# Side-chain swaps in a nanobody against a TfoX domain protein

Our target is a bacterial TfoX N-terminal domain-containing protein: MAYSESLAQQVRAILATDLPPHVFEEEVEEKKMFGGLAFMVRGKMTVTVSSRSQELIMVRIGKEMEKQVLPKNGASVTLMKGRLYHGYIDLDGEGQKELSYWIKLALSYNQELTQQNKK

Our starting nanobody, numbered sequentially rather than by an antibody scheme: EVQLVESGGGLVQPGRSLTLSCAASGFTFENPSMGWYRQAPGKQRELVAAIGYLVTIYADSVKGRFTISRDNAKNSIYLQMNSLRPEDTALYYCARIKFDDDDGAIHYWGQGTQVTVSS

In silico complex, binder last:
């Protein structure tokens, strides 16, 4: 595998804790992409585990939360091929010490993004 | 349609406490992202506290002194303000924070309630 299974298992454990059981079992999809693993929640990318060579976790929290929580040790706006992707946060090893916090932010954003348009 | 009505502002002495309330209507109220903002004369409106699905966020200047909470049955959020200081003097706004597809946010504002902390 091109991504860390240890990090993937940490993400799975947190998602299992923080999501309702039926959402975790029925509405989380794991997709392999770019040598990493993306966790799709309700059809939206929410958390990714990068390739082993990078050992980063990316969380999607949106621009509003980004503005409110940064700067913070071990966390930065996602940088890919020289571009900043505001609303997405890269977590290095220091940031991953607070992985549960970052995933709670991401899930709060995901609920707002996916549940407000529900009929 | 979205309506936000703040109450509980007033004149208080430094070191005292005050509780702000915001009654919300005009939208489905299942853990919506909401917050308290404040604006002092000559300054831009700033976030004080926000509440979402799994998280609360506080400005550094109020951490440990202010607490945001939610009562879904009453469609209301609250701001408990303890150990008030003169620099907390501002017009306090309740807001509904609706995230859009571009990872940004649209704010719906109440009329505001004045908090004045003075001897």

Every structure and every effect of a swap here is inferred from computer predictions, not measured.

1. We begin with D103→M, in the binder's CDR3. The aspartate forms a salt bridge with target R60, hydrogen-bonds to Y109, and lies against K63, sharing a backbone hydrogen bond with it. Predicted binding is essentially unchanged, so the starting design remains our baseline, the best so far. Methionine makes no lasting contact with the target, which suggests that the aspartate's bonds contribute less than their appearance implies.

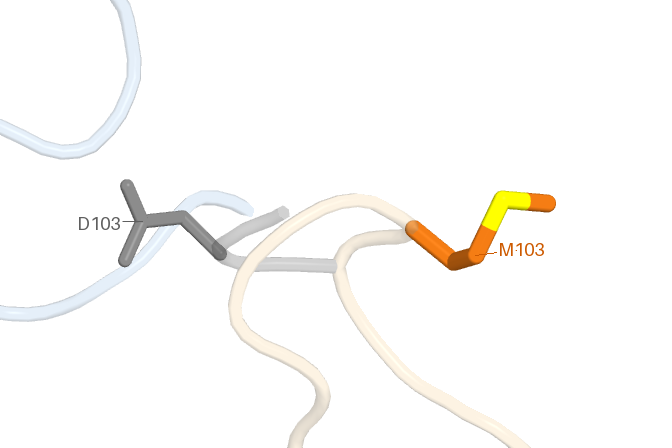
D103→M, with the old binder laid onto the new pose, the old side chain gray and the new one orange; target residues, blue in close-ups, are too distant to be drawn. Throughout, dashed lines are the polar contacts of just the one model drawn; the text goes by what most predictions agree on, which may be fewer bonds.

2. Now take Y53→Q in CDR2, where the tyrosine rests against S108 and Q111 on a target helix. This mutant is predicted to bind worse, and we keep the tyrosine. Glutamine still touches Q111 and hydrogen-bonds to it, while binder V55 picks up target Y101. Contact with S108 is gone, however, and a slim amide probably cannot replace the ring's broad surface.

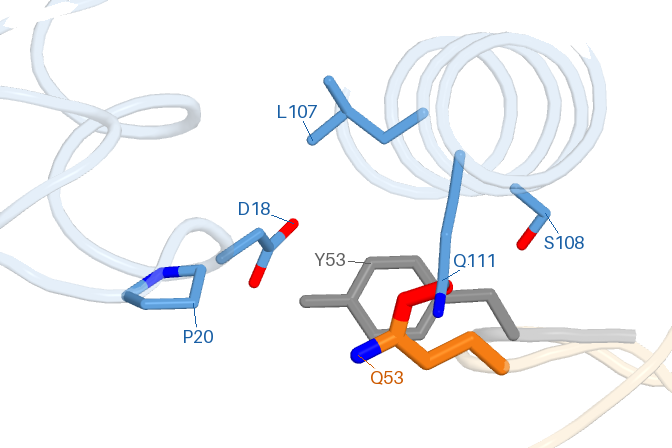
Y53→Q, with target L107, S108 and Q111.

3. In CDR1, P32→A replaces a proline that only grazes target E112. The modelled interface improves, and this mutant becomes the baseline. Alanine itself just brushes E112 and Q116, but elsewhere the backbone of binder E30 gains a hydrogen bond to target Q116, and binder I57 meets target Q68. The benefit may be indirect: removing proline's rigid ring could let the loop settle more comfortably.

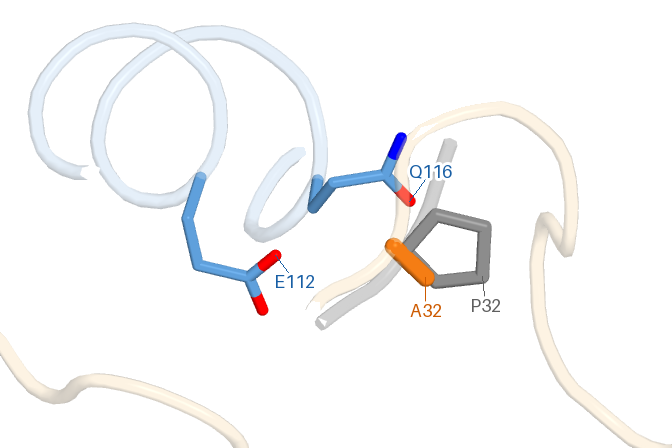
P32→A, with target E112 and Q116.

4. With A32 in place, Y53→M puts a flexible, nonpolar chain where the ring covers target S108 and Q111. The result is a large predicted loss, and the baseline stands. Methionine reaches both residues and L107 as well, while binder I57 parts from target Q68. Touching more residues need not mean a better fit; the ring's stiffness and flatness may be what matters.

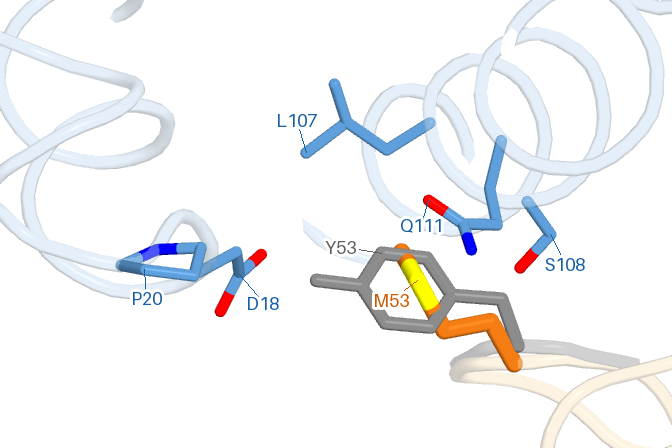
Y53→M, beside target L107, S108 and Q111.

5. Y53→L sets a branched hydrocarbon in place of that same tyrosine on target S108 and Q111. We expect a weaker binder, so tyrosine stays. Leucine keeps both partners, though binder I57 again loses target Q68. With one polar and two nonpolar replacements falling short, the likeliest reading is that this patch of helix prefers an aromatic face.

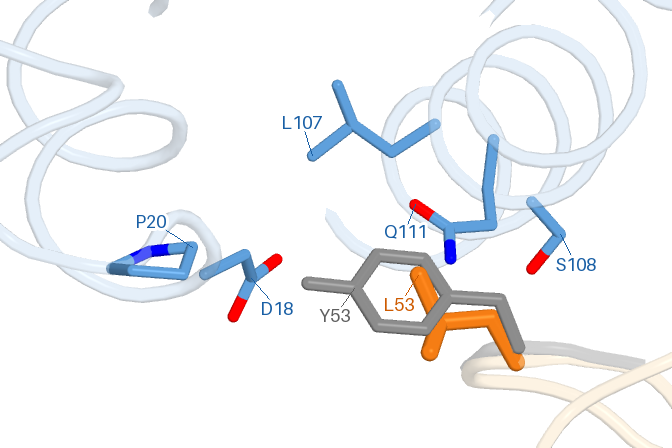
Y53→L, with target D18, P20, L107, S108 and Q111.

6. Back in CDR3, A105→K places a long, positive side chain where alanine sits against target E64. Predicted binding is sharply reduced, and the swap is dropped. The mutant cannot be placed on the target with any confidence, so we have no contacts to interpret. Lysine might seem a natural partner for glutamate, but perhaps there is room here only for something small.

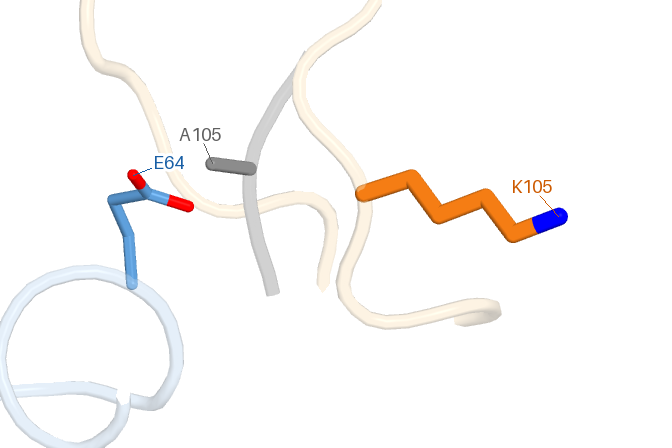
A105→K, with target E64.

7. N31→L changes a CDR1 asparagine that, in our baseline, leans on target Q111. The modelled interface deteriorates, and we retain N31. Leucine only skims target Q111, E112 and Q116, and binder I57 comes away from Q68. Those three neighbours are all polar, so a small amide plausibly suits them better than a hydrocarbon does.

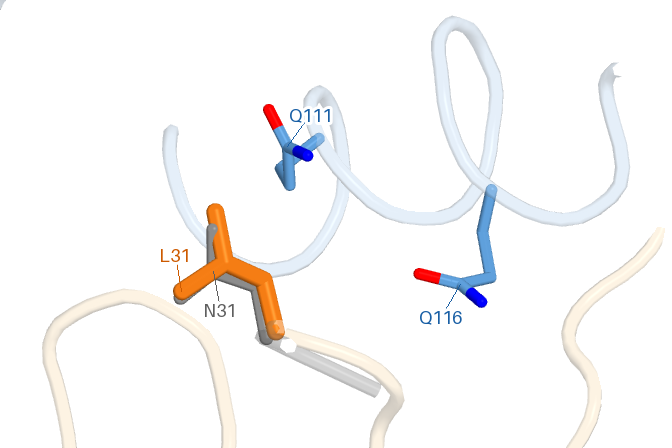
N31→L, near target Q111 and Q116.

8. Consider D103→T, which removes the aspartate that engages target R60, K63 and Y109. This mutant is predicted to bind far worse and is set aside. Threonine finds no stable partner, and the disturbance spreads: binder F99, A105 and I57 lose target M65, E64 and Q68, respectively. Since methionine is tolerated in the starting design, lost charge alone is an unlikely explanation. Threonine branches right next to the backbone and may distort the loop.

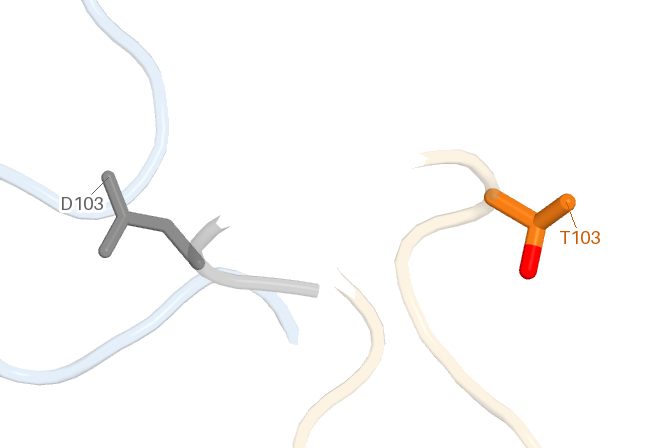
D103→T, with the old binder overlaid on the new pose and no target residue near enough to draw.

9. Farther along CDR3, H107→N replaces a histidine in only glancing contact with target E64. We see a large predicted loss, so histidine stays. Asparagine has no persistent target contact. Binder S33 gains packing against target E112, but F99 loses target M65 and I57 loses Q68. The histidine's own contact hardly explains so large an effect; it may help support the shape of CDR3.

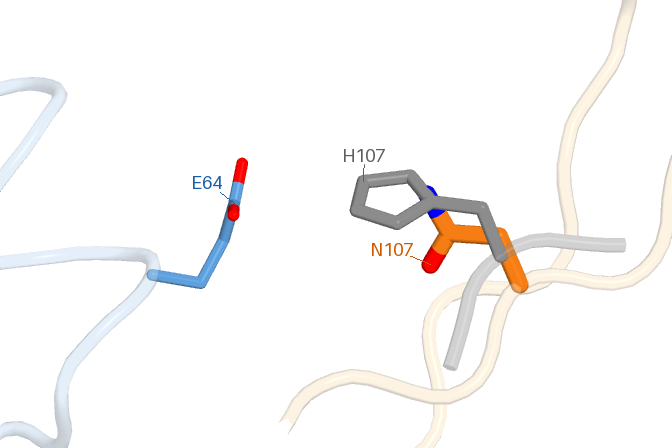
H107→N, with target E64.

10. D103→G removes the side chain altogether at the position that meets target R60, K63 and Y109. Predicted binding holds about level, and the baseline keeps its aspartate. Glycine hydrogen-bonds through its backbone to both K63 and Y109, while the backbone of binder D101 takes up R60. So the acidic group appears dispensable. That glycine and methionine are tolerated, and threonine is not, fits the idea that backbone freedom matters here.

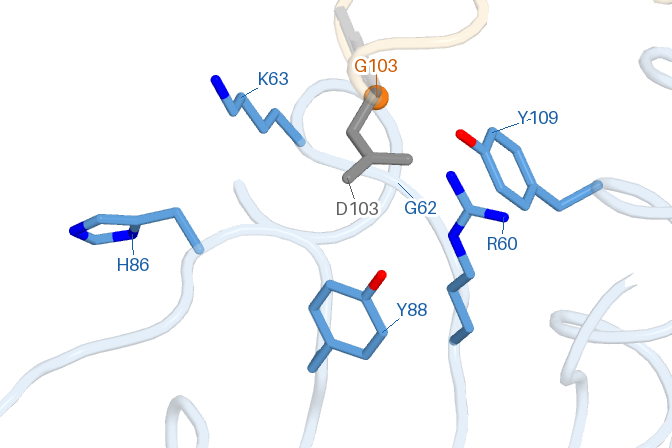
D103→G, among target R60, G62, K63, H86, Y88 and Y109.

11. At the base of CDR3, R96→N replaces an arginine that forms a salt bridge with target E112. The mutant is expected to be a weaker binder, and we leave it behind. Asparagine holds on to nothing on the target, and binder F99 and I57 slip off target M65 and Q68. Arginine probably supplies both the reach and the positive charge needed to pair with this glutamate.

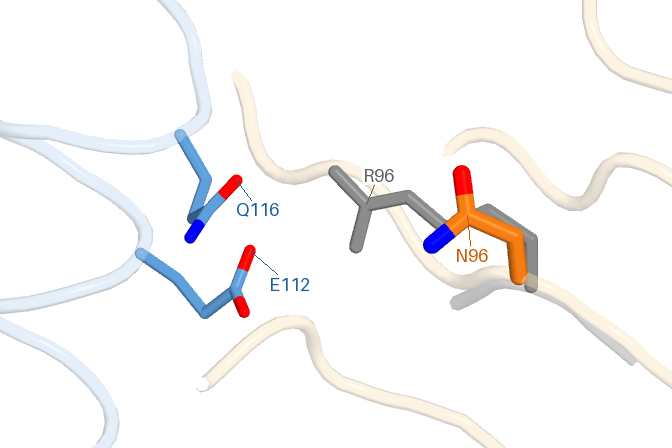
R96→N, with target E112 and Q116.

12. A105→D brings an acid to the spot where alanine touches target E64. Predicted binding is reduced, and alanine remains. Aspartate still lies against E64 and even hydrogen-bonds to its backbone, but it puts two negative charges close together; binder I57 also loses target Q68. Repulsion likely contributes, although lysine fares worse still, so the shared problem may be putting a larger, charged group in a tight spot.

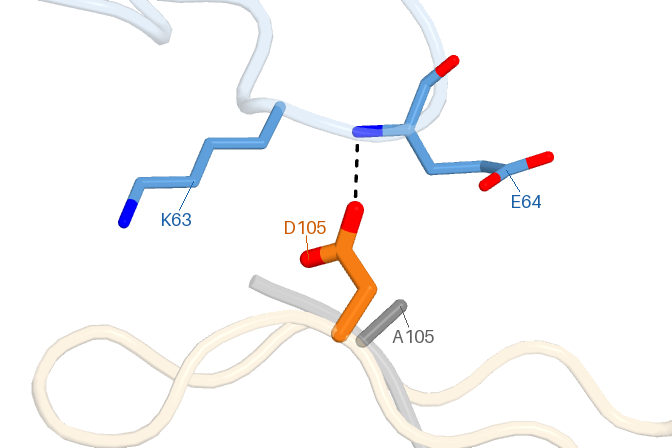
A105→D, beside target K63 and E64.

13. Next is I97→T, at a CDR3 isoleucine on the fringes of target E64, Q68 and E112. The modelled interface is about as good as before, and the baseline does not move. Threonine stays in faint contact with E64 and E112. This position seems to contribute little directly, and a smaller side chain with similar branching serves about equally well.

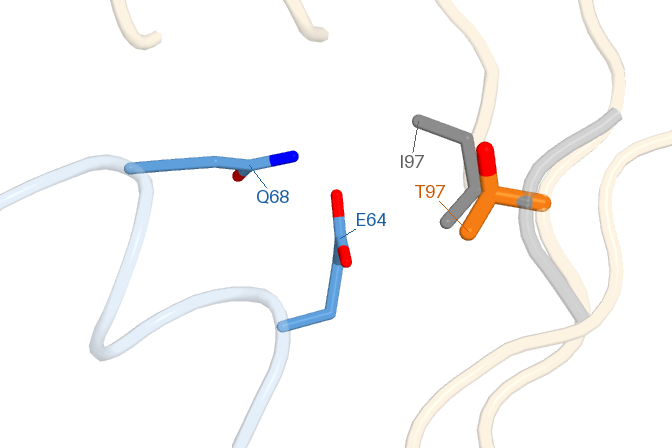
I97→T, with target E64 and Q68.

14. In CDR3, D101→L swaps an aspartate lying against target L113 for a hydrophobic residue. The modelled interface deteriorates badly, so we keep D101. Leucine still meets L113, and binder I57 loses target Q68, which does little to explain the size of the drop. The aspartate may help shape the loop, or its charge may complement nearby target R60.

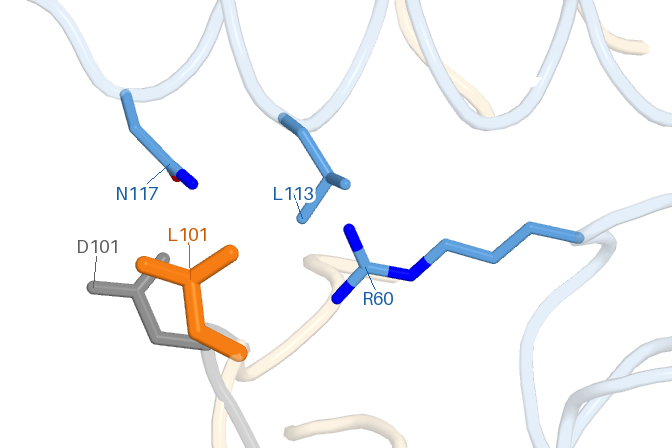
D101→L, with target R60, L113 and N117.

15. F99→W enlarges the CDR3 ring that nestles among target E64, M65, Y109 and E112. This one is predicted to bind worse, and phenylalanine stays. Tryptophan keeps those neighbours but lacks the backbone hydrogen bond that F99 makes to target N117 in the baseline. Binder A105 and I57 also lose target E64 and Q68. The larger ring may wedge the surrounding surfaces apart.

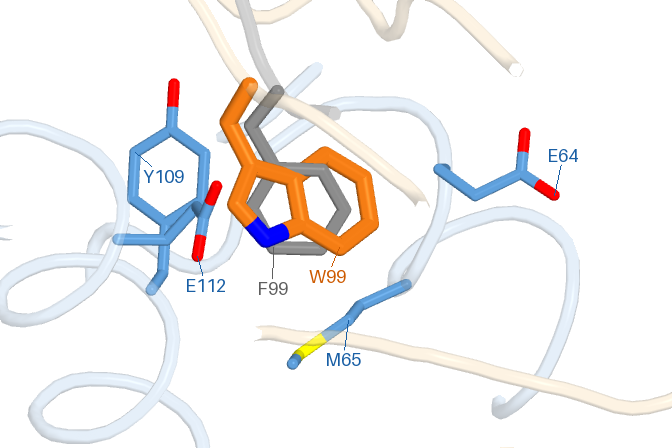
F99→W, among target E64, M65, Y109 and E112.

16. T56→D adds a negative charge in CDR2, at a threonine with no regular target partner. There is no appreciable predicted gain or loss, and we carry on with T56. Aspartate does not engage the target either, so this position presumably lies far enough from the interface to accept the charge.

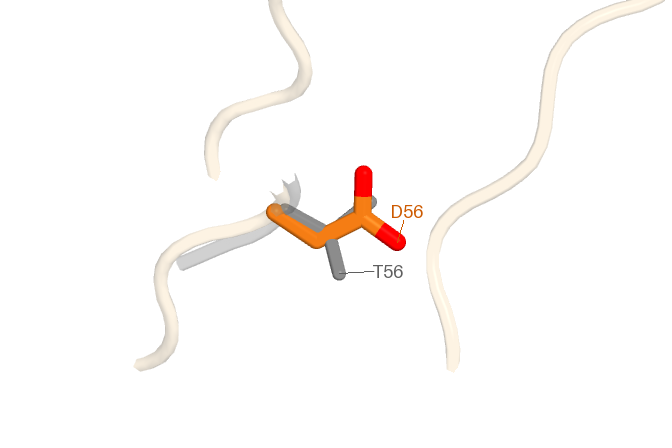
T56→D, with no target residue within drawing range.

17. Also in CDR2, G52→L adds a bulky, nonpolar side chain where glycine makes no sustained contact. Predicted binding is improved, and this mutant becomes the baseline. Leucine fits against target M65 and S108. Binder S33 gains a hydrogen bond to target E112, and the backbone of binder D100 gains one to Y109. Leucine probably fills a vacant space between two helices. Binder I57 loses target Q68 here too, so that contact is evidently not essential.

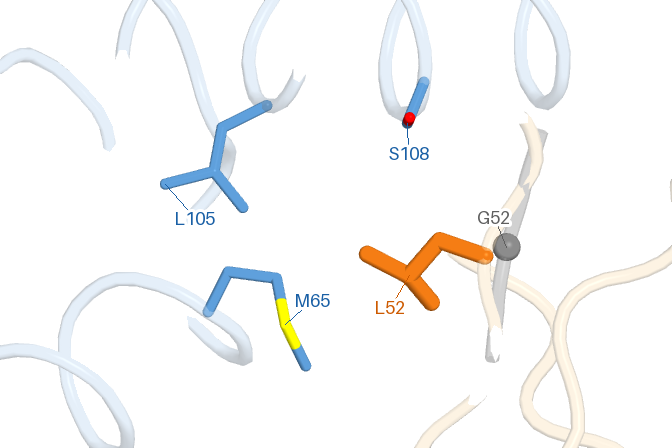
G52→L, with target M65, L105 and S108.

18. T28→S trims a methyl group from a CDR1 residue that scarcely reaches target Q116. Predicted binding is much the same, and the baseline keeps threonine. Serine has the same marginal contact, suggesting that the methyl group does little at this edge of the interface.

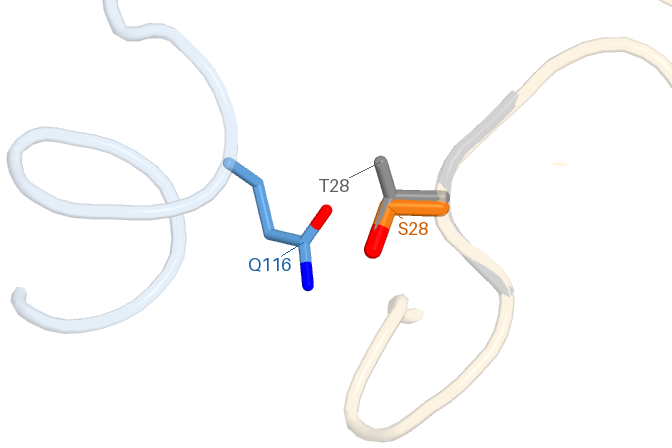
T28→S, near target Q116.

The best design overall carries P32→A and G52→L. Its modelled interface is confident, and it is predicted to bind far better than the start: EVQLVESGGGLVQPGRSLTLSCAASGFTFENASMGWYRQAPGKQRELVAAILYLVTIYADSVKGRFTISRDNAKNSIYLQMNSLRPEDTALYYCARIKFDDDDGAIHYWGQGTQVTVSS

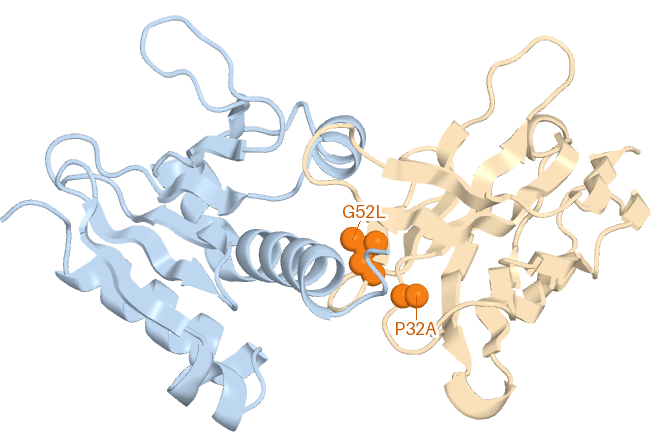
The whole final complex, with the target pale blue, the binder pale orange and the changed side chains, A32 and L52, as orange spheres.

So what does this target want from a binder? The predictions favor well-fitted packing against the helices that carry target M65 and S108. On the binder, that means leucine rather than glycine at 52, the tyrosine ring at 53, and phenylalanine rather than tryptophan at 99. Binder L54 and V55 extend this surface over target K104, L105 and L107, and framework L47 covers target Q68, although no swap tests those positions.

Around that packing, the predictions favor particular charges: arginine at binder position 96 for target E112, and aspartate at 101, which in the final model forms salt bridges with target K44 and R60. They also favor a small alanine at 105 beside target E64, alanine over proline at 32, asparagine at 31 and histidine at 107, some of these probably for the sake of loop shape. Binder positions 28, 56 and 97 each tolerate the one swap tried, and 103 accepts glycine or methionine.

What the predictions discourage is a charged residue of either sign at 105, threonine at 103, leucine at 31 or 101, asparagine at 96 or 107, a larger ring at 99, and giving up the ring at 53.